Biochemist: The target is an Rrf2 family transcriptional regulator from an unclassified Treponema.

Target sequence: MVSAGTKYGLRFAVELAIRWGEGPIDAASAAKKRGIPESYLRKIASALRKTGLVAADRGQAGGYRLNLPPSSISVLDIYDALETPGSVPAGKPDPVDACWESFERELRERLGGTSLEDIARSFPEGPSDWNI

Starting minibinder: SGEALEIVRSVPDLDKEEVIAAGERLVRLPLTKEEVDELVEEILRRIKGASPEVVAKYEEILLYLIEAGQEQGLIDLKEASRMYKRFQAVAEAN

All structures and binding changes here are computed predictions, not experimental observations.

How would you classify the predicted effect of the binder substitution Glu67Met on affinity: enhancing, neutral or detrimental?

Structural biologist: Strongly detrimental. Glu67, in the binder's fourth helix, forms a salt bridge with target Arg11. Methionine cannot supply that negative charge, which may be why no reliable complex emerges.

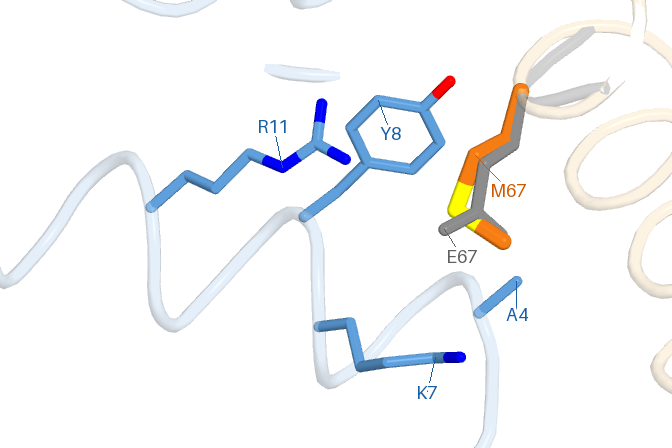
Glu67Met overlaid on the template near target Lys7 and Arg11, with the old side chain gray, the new one orange and target residues blue. Dashes in these pictures mark polar contacts in a single prediction; some don't hold up in repeat predictions, and the text doesn't count them.

Biochemist: Is Gln70Ile + Ser81Phe + Tyr84Val predicted to give the target a stronger partner than the template, our best design so far?

Structural biologist: No, a much weaker one, with no dependable placement. Gln70 hydrogen-bonds to target Tyr8 and the Gly35 backbone, which isoleucine's side chain cannot do. In the fifth helix, Ser81 grazes target Pro37 and Glu38, while Tyr84 rests against Ser39 and Tyr40. This design cannot separate the three effects.

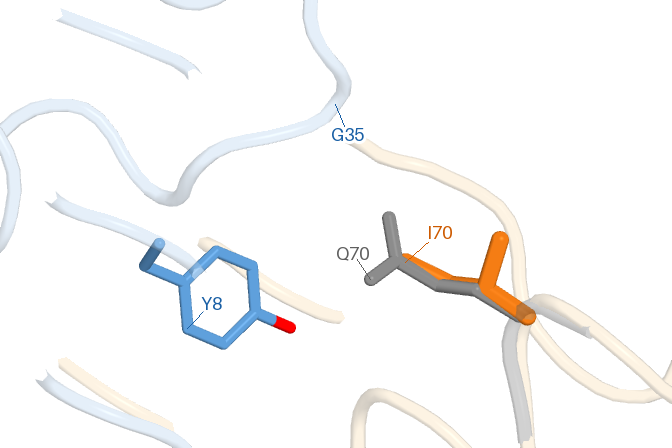
Gln70Ile overlaid on the template near target Tyr8 and Gly35.

Biochemist: Explain what Leu63Glu does to predicted binding.

Structural biologist: It severely impairs it. Leu63, in the fourth helix, lies against target Tyr8 and Tyr40. Burying a carboxylate between those rings is probably costly, and the binder's position becomes uncertain.

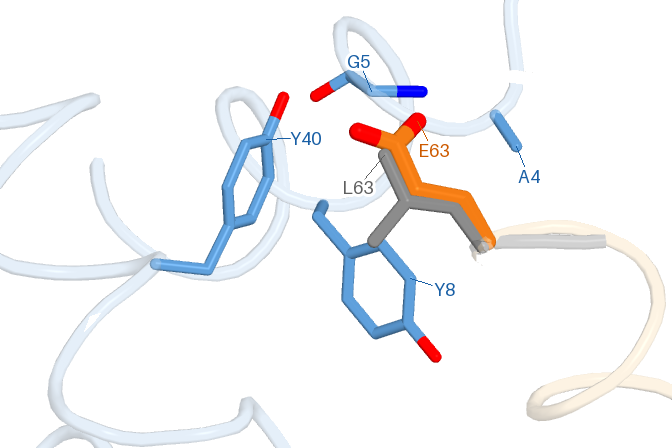
Leu63Glu overlaid on the template near target Tyr8 and Tyr40.

Biochemist: How would you classify Tyr84Val alone?

Structural biologist: Strongly detrimental in the prediction, with no trustworthy complex. Valine presumably lacks the reach and broad face that the ring offers target Ser39 and Tyr40.

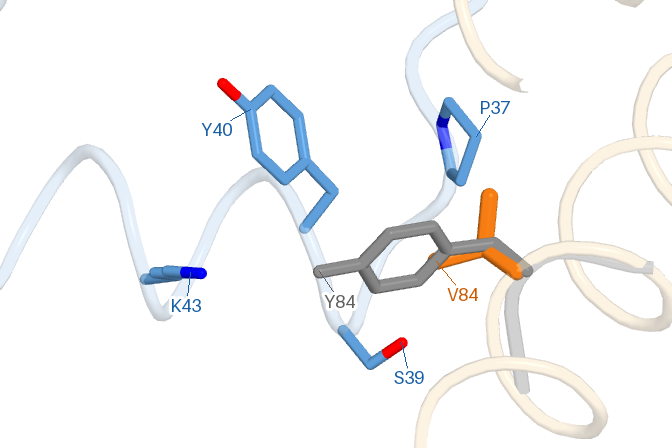
Tyr84Val overlaid on the template near target Ser39 and Tyr40.

Biochemist: Does Leu77Glu make a stronger predicted partner?

Structural biologist: No, a weaker one. Leu77, in the fifth helix, touches target Lys32, Gly35 and Ile36. Glutamate keeps only Lys32, without forming a salt bridge. New contacts appear elsewhere, but binder Lys16 and Gln70 lose hydrogen bonds. This patch seems to prefer a nonpolar side chain.

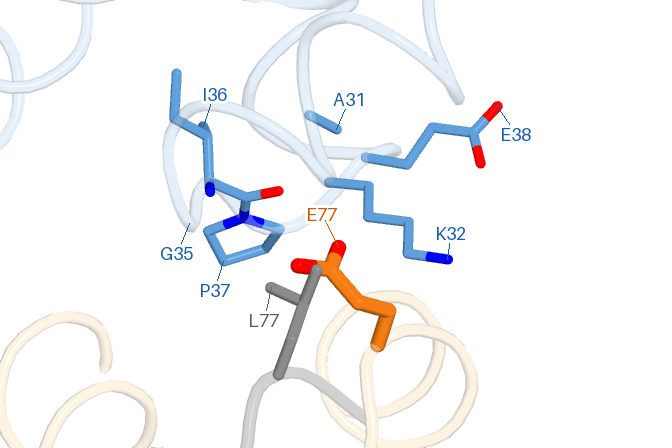
Leu77Glu near target Lys32, Gly35 and Ile36.

Biochemist: What does Ser81Lys do to modelled binding?

Structural biologist: It greatly impairs it, leaving the docking unresolved. Serine only brushes target Pro37 and Glu38, so lost contacts explain little. Despite the nearby acid, a long cationic chain may fit poorly at the start of a target helix.

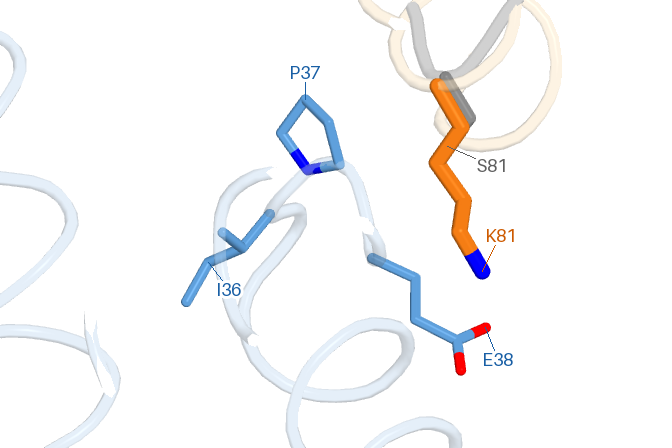
Ser81Lys overlaid on the template near target Pro37 and Glu38.

Biochemist: Is Leu77Ala predicted to be enhancing, neutral or detrimental?

Structural biologist: Detrimental, and the binding arrangement is uncertain. A methyl group probably cannot cover target Lys32, Gly35 and Ile36 as leucine does, suggesting that size matters along with nonpolar character.

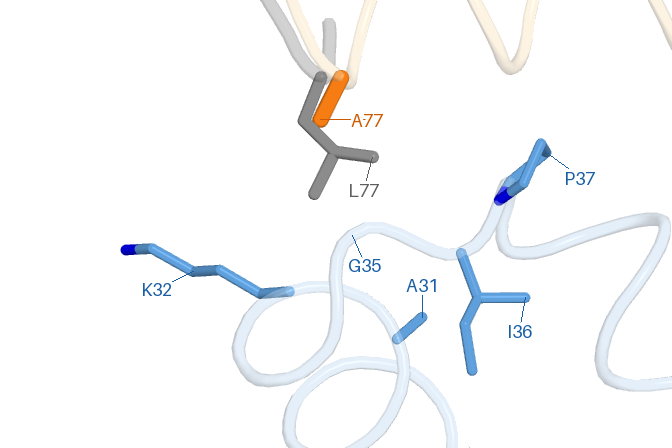
Leu77Ala near target Lys32, Gly35 and Ile36.

Biochemist: Could you check whether Gln70Glu gives a stronger predicted partner?

Structural biologist: It gives a far weaker one, without a credible complex. Glutamate has nearly the same shape but cannot donate a hydrogen bond. Negative charge beside the backbone carbonyl of target Gly35 may be the problem.

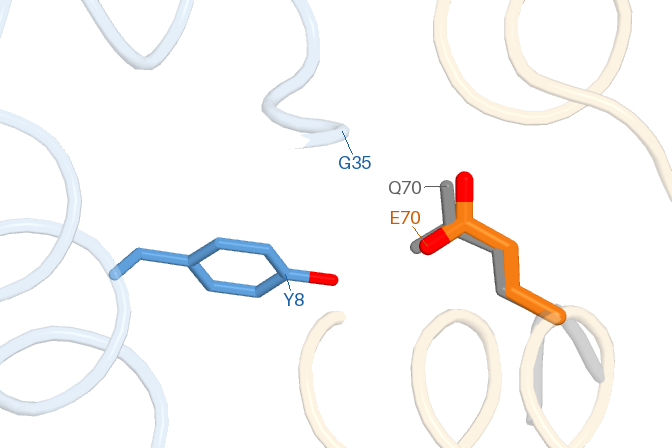
Gln70Glu overlaid on the template near target Tyr8 and Gly35.

Biochemist: Explain what Tyr64Trp does to predicted binding.

Structural biologist: It enhances it, and this design becomes the template. Tyr64, in the fourth helix, touches target Ala4 and hydrogen-bonds to its backbone. Tryptophan gives up that bond but spans Ala4 and Lys7. Binder Ile20 also gains target Val2, and Leu63 gains Ala4, while Gln70 loses its hydrogen bonds. Broader nonpolar contact apparently outweighs the polar losses.

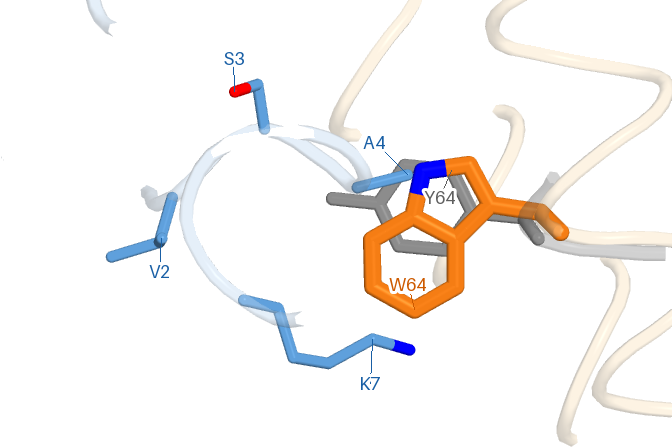
Tyr64Trp near target Ala4 and Lys7.

Biochemist: How would you classify Glu17Gln + Ile20Asp + Gln70Asn?

Structural biologist: Highly detrimental, by prediction, with no settled binding mode. Ile20, in the second helix, covers target Met1, Val2 and Ser3, whereas Glu17 and Gln70 now just skim Met1 and Gly35, respectively. Charging the Ile20 contact is the likeliest cause, though it is not isolated.

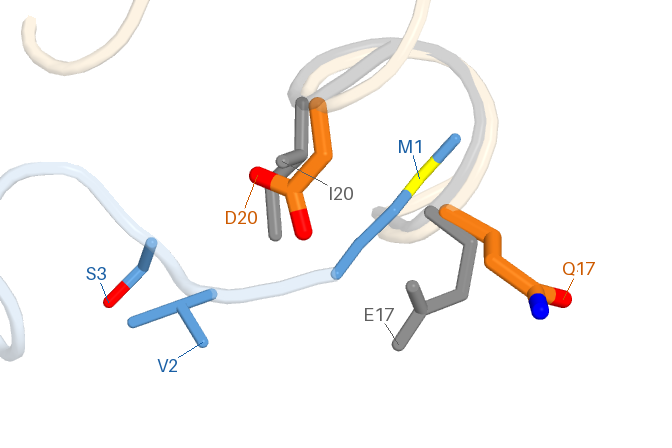
Ile20Asp and Glu17Gln overlaid on the template near target Met1, Val2 and Ser3.

Biochemist: Is Glu17Asp + Glu60Phe + Tyr84Arg expected to make a stronger partner?

Structural biologist: No, a much weaker one that cannot be placed reliably. Glu17 is peripheral, but Glu60, in the fourth helix, meets target Ser3 and hydrogen-bonds to the Ala4 backbone. Phenylalanine cannot make that bond, and arginine replaces the ring against target Pro37, Ser39 and Tyr40. Either could be responsible.

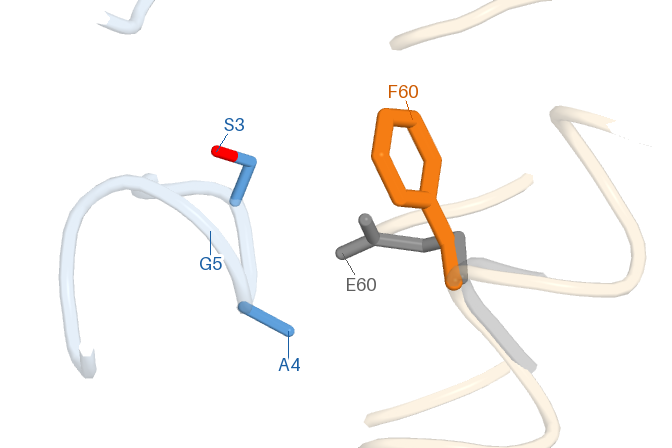
Glu60Phe overlaid on the template near target Ser3, Ala4 and Gly5.

Biochemist: What does Glu60Gln + Leu63Ser + Tyr84Leu do to computed binding?

Structural biologist: It impairs it badly, and no convincing complex forms. The design removes the charge beside target Ala4, shrinks the side chain against Tyr8 and Tyr40, and takes away the ring beside Ser39. Each is a plausible cost, but their shares are unknown.

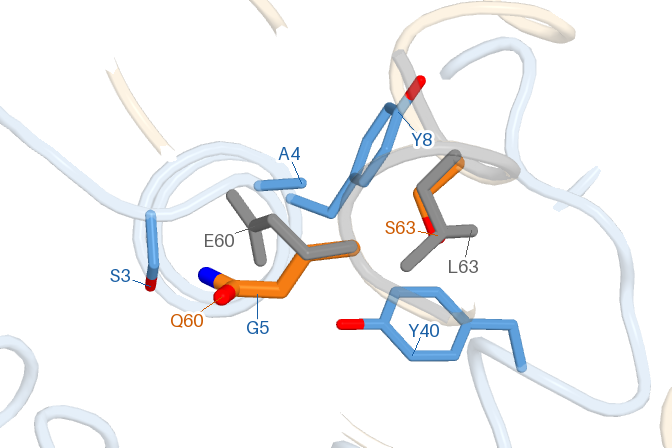
Leu63Ser and Glu60Gln overlaid on the template near target Ala4, Tyr8 and Tyr40.

Biochemist: How would you classify the predicted effect of Tyr84Phe?

Structural biologist: Strongly detrimental. The ring still meets target Ser39 and Tyr40 but leaves Pro37. Elsewhere, binder Lys16 loses its salt bridge to target Glu83, Ile20 loses Val2, and Glu60 fits less closely against Ala4. The contacts do not explain why removing a hydroxyl costs so much.

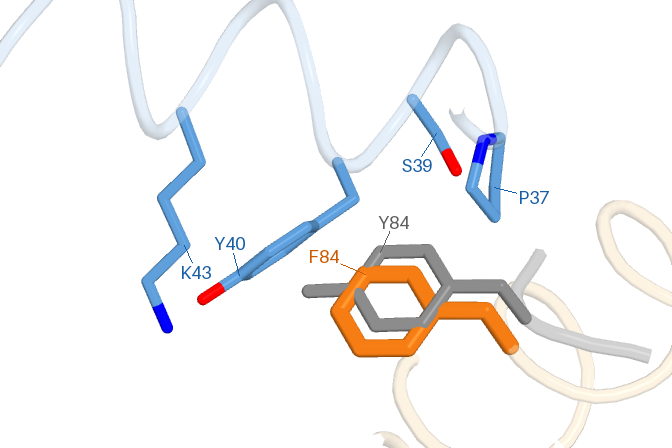
Tyr84Phe near target Pro37, Ser39 and Tyr40.

Biochemist: Does Lys16Asn + Ile66Thr + Glu67Tyr give a stronger predicted partner?

Structural biologist: No, a far weaker one, of uncertain orientation. In the template, Lys16 pairs with target Glu83, Ile66 touches Pro37, and Glu67 bridges to Lys7 and Arg11. Losing the acid at 67 echoes Glu67Met, although the other substitutions may contribute.

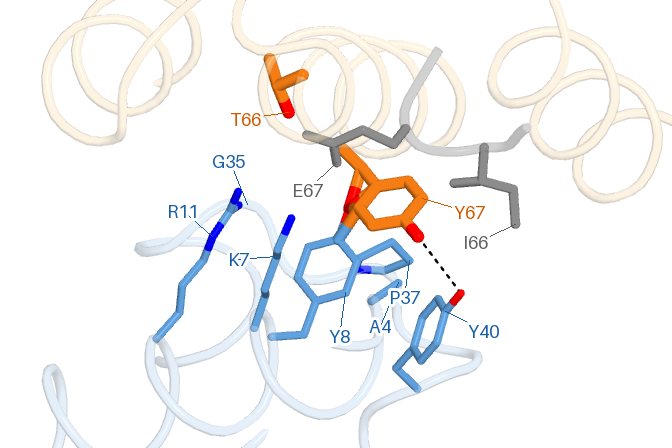
Glu67Tyr and Ile66Thr near target Lys7, Arg11 and Pro37.

Biochemist: Explain what Ser81Asp does to predicted binding.

Structural biologist: It enhances it, giving us a new template. Where serine made only glancing contact, aspartate nestles against target Pro37 and hydrogen-bonds to the backbone of Glu38 and Ser39, as well as the Ser39 side chain. Binder Tyr84 loses Pro37. The carboxylate probably caps the exposed amide groups at the start of this target helix, which lysine could not do.

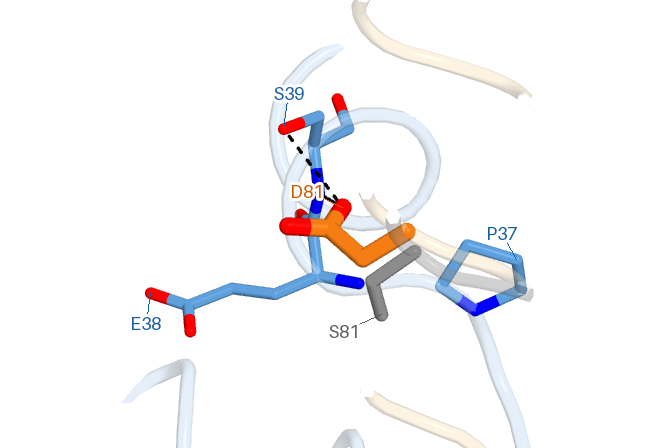
Ser81Asp near target Pro37, Glu38 and Ser39.

Biochemist: Is Leu63Met + Gln70Arg + Tyr84Phe predicted to be enhancing, neutral or detrimental?

Structural biologist: Enhancing, and all three carry into the template. Met63 keeps target Tyr8 and Tyr40 while exchanging Ala4 for Pro37. Arg70 hardly reaches Gly35, and Phe84 retains Ser39 and Tyr40. Binder Asp81 adds contact with target Glu38, while Leu77 loses Lys32.

No single substitution can take the credit. Tyr84Phe was harmful earlier, so its effect may depend on its neighbors, or the other substitutions may outweigh it.

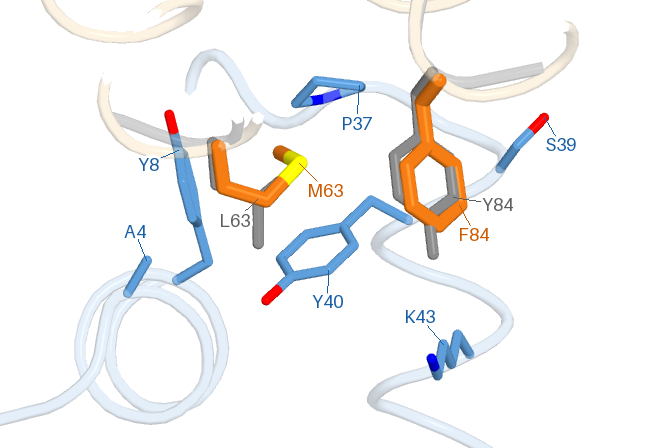
Leu63Met and Tyr84Phe near target Tyr8, Pro37, Ser39 and Tyr40.

Biochemist: Does Lys16Pro give the target a stronger predicted partner?

Structural biologist: No, a roughly equivalent one, so the template keeps lysine. Proline, in the second helix, loses the salt bridge to target Glu83 and makes no persistent contact. That ion pair apparently contributes little here.

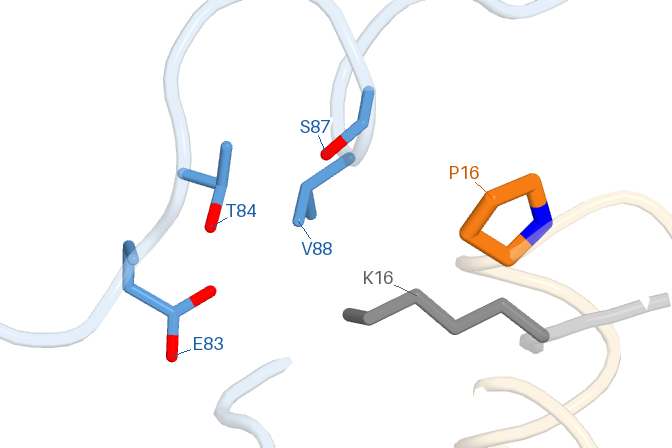
Lys16Pro near target Glu83 and Thr84.

Biochemist: Which design is best overall?

Structural biologist: The one carrying Leu63Met + Tyr64Trp + Gln70Arg + Ser81Asp + Tyr84Phe. It is predicted to bind far better than the starting design, with a confidently modelled interface.

Final sequence: SGEALEIVRSVPDLDKEEVIAAGERLVRLPLTKEEVDELVEEILRRIKGASPEVVAKYEEILMWLIEAGREQGLIDLKEADRMFKRFQAVAEAN

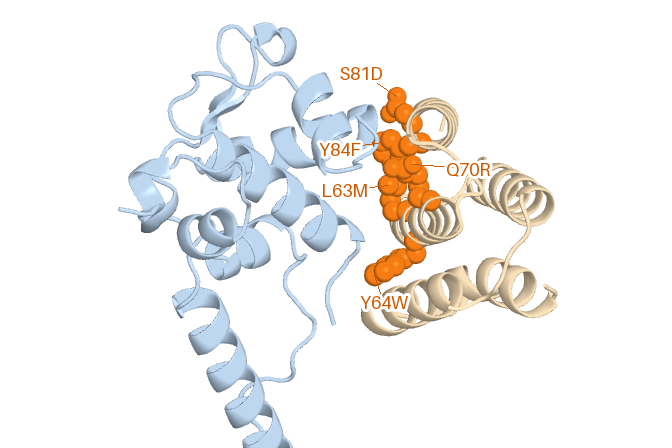
The final complex, with the target pale blue, the binder pale orange and side chains that differ from the start as orange spheres.

Biochemist: What does this target want from a binder?

Structural biologist: The predictions favor nonpolar contacts framed by well-placed acids, mainly on the binder's fourth and fifth helices. That means leucine or methionine at 63 against target Tyr8 and Tyr40, tryptophan at 64 over Ala4 and Lys7, leucine at 77 beside Gly35 and Ile36, and an aromatic ring at 84 against Ser39 and Tyr40, with phenylalanine succeeding only in combination.

Among the acids, they favor Glu67 facing target Arg11 and Asp81 at the backbone of Glu38 and Ser39. Binder Glu60 at target Ala4 and Ile20 along the target's N-terminus look worth keeping, though neither was changed alone. The Glu59 salt bridge to target Lys43 is untested, and the one from Lys16 seems dispensable.

The predictions argue against glutamate at 63, 70 or 77, shrinking 77 to alanine or 84 to valine, lysine at 81, and giving up the acid at 67.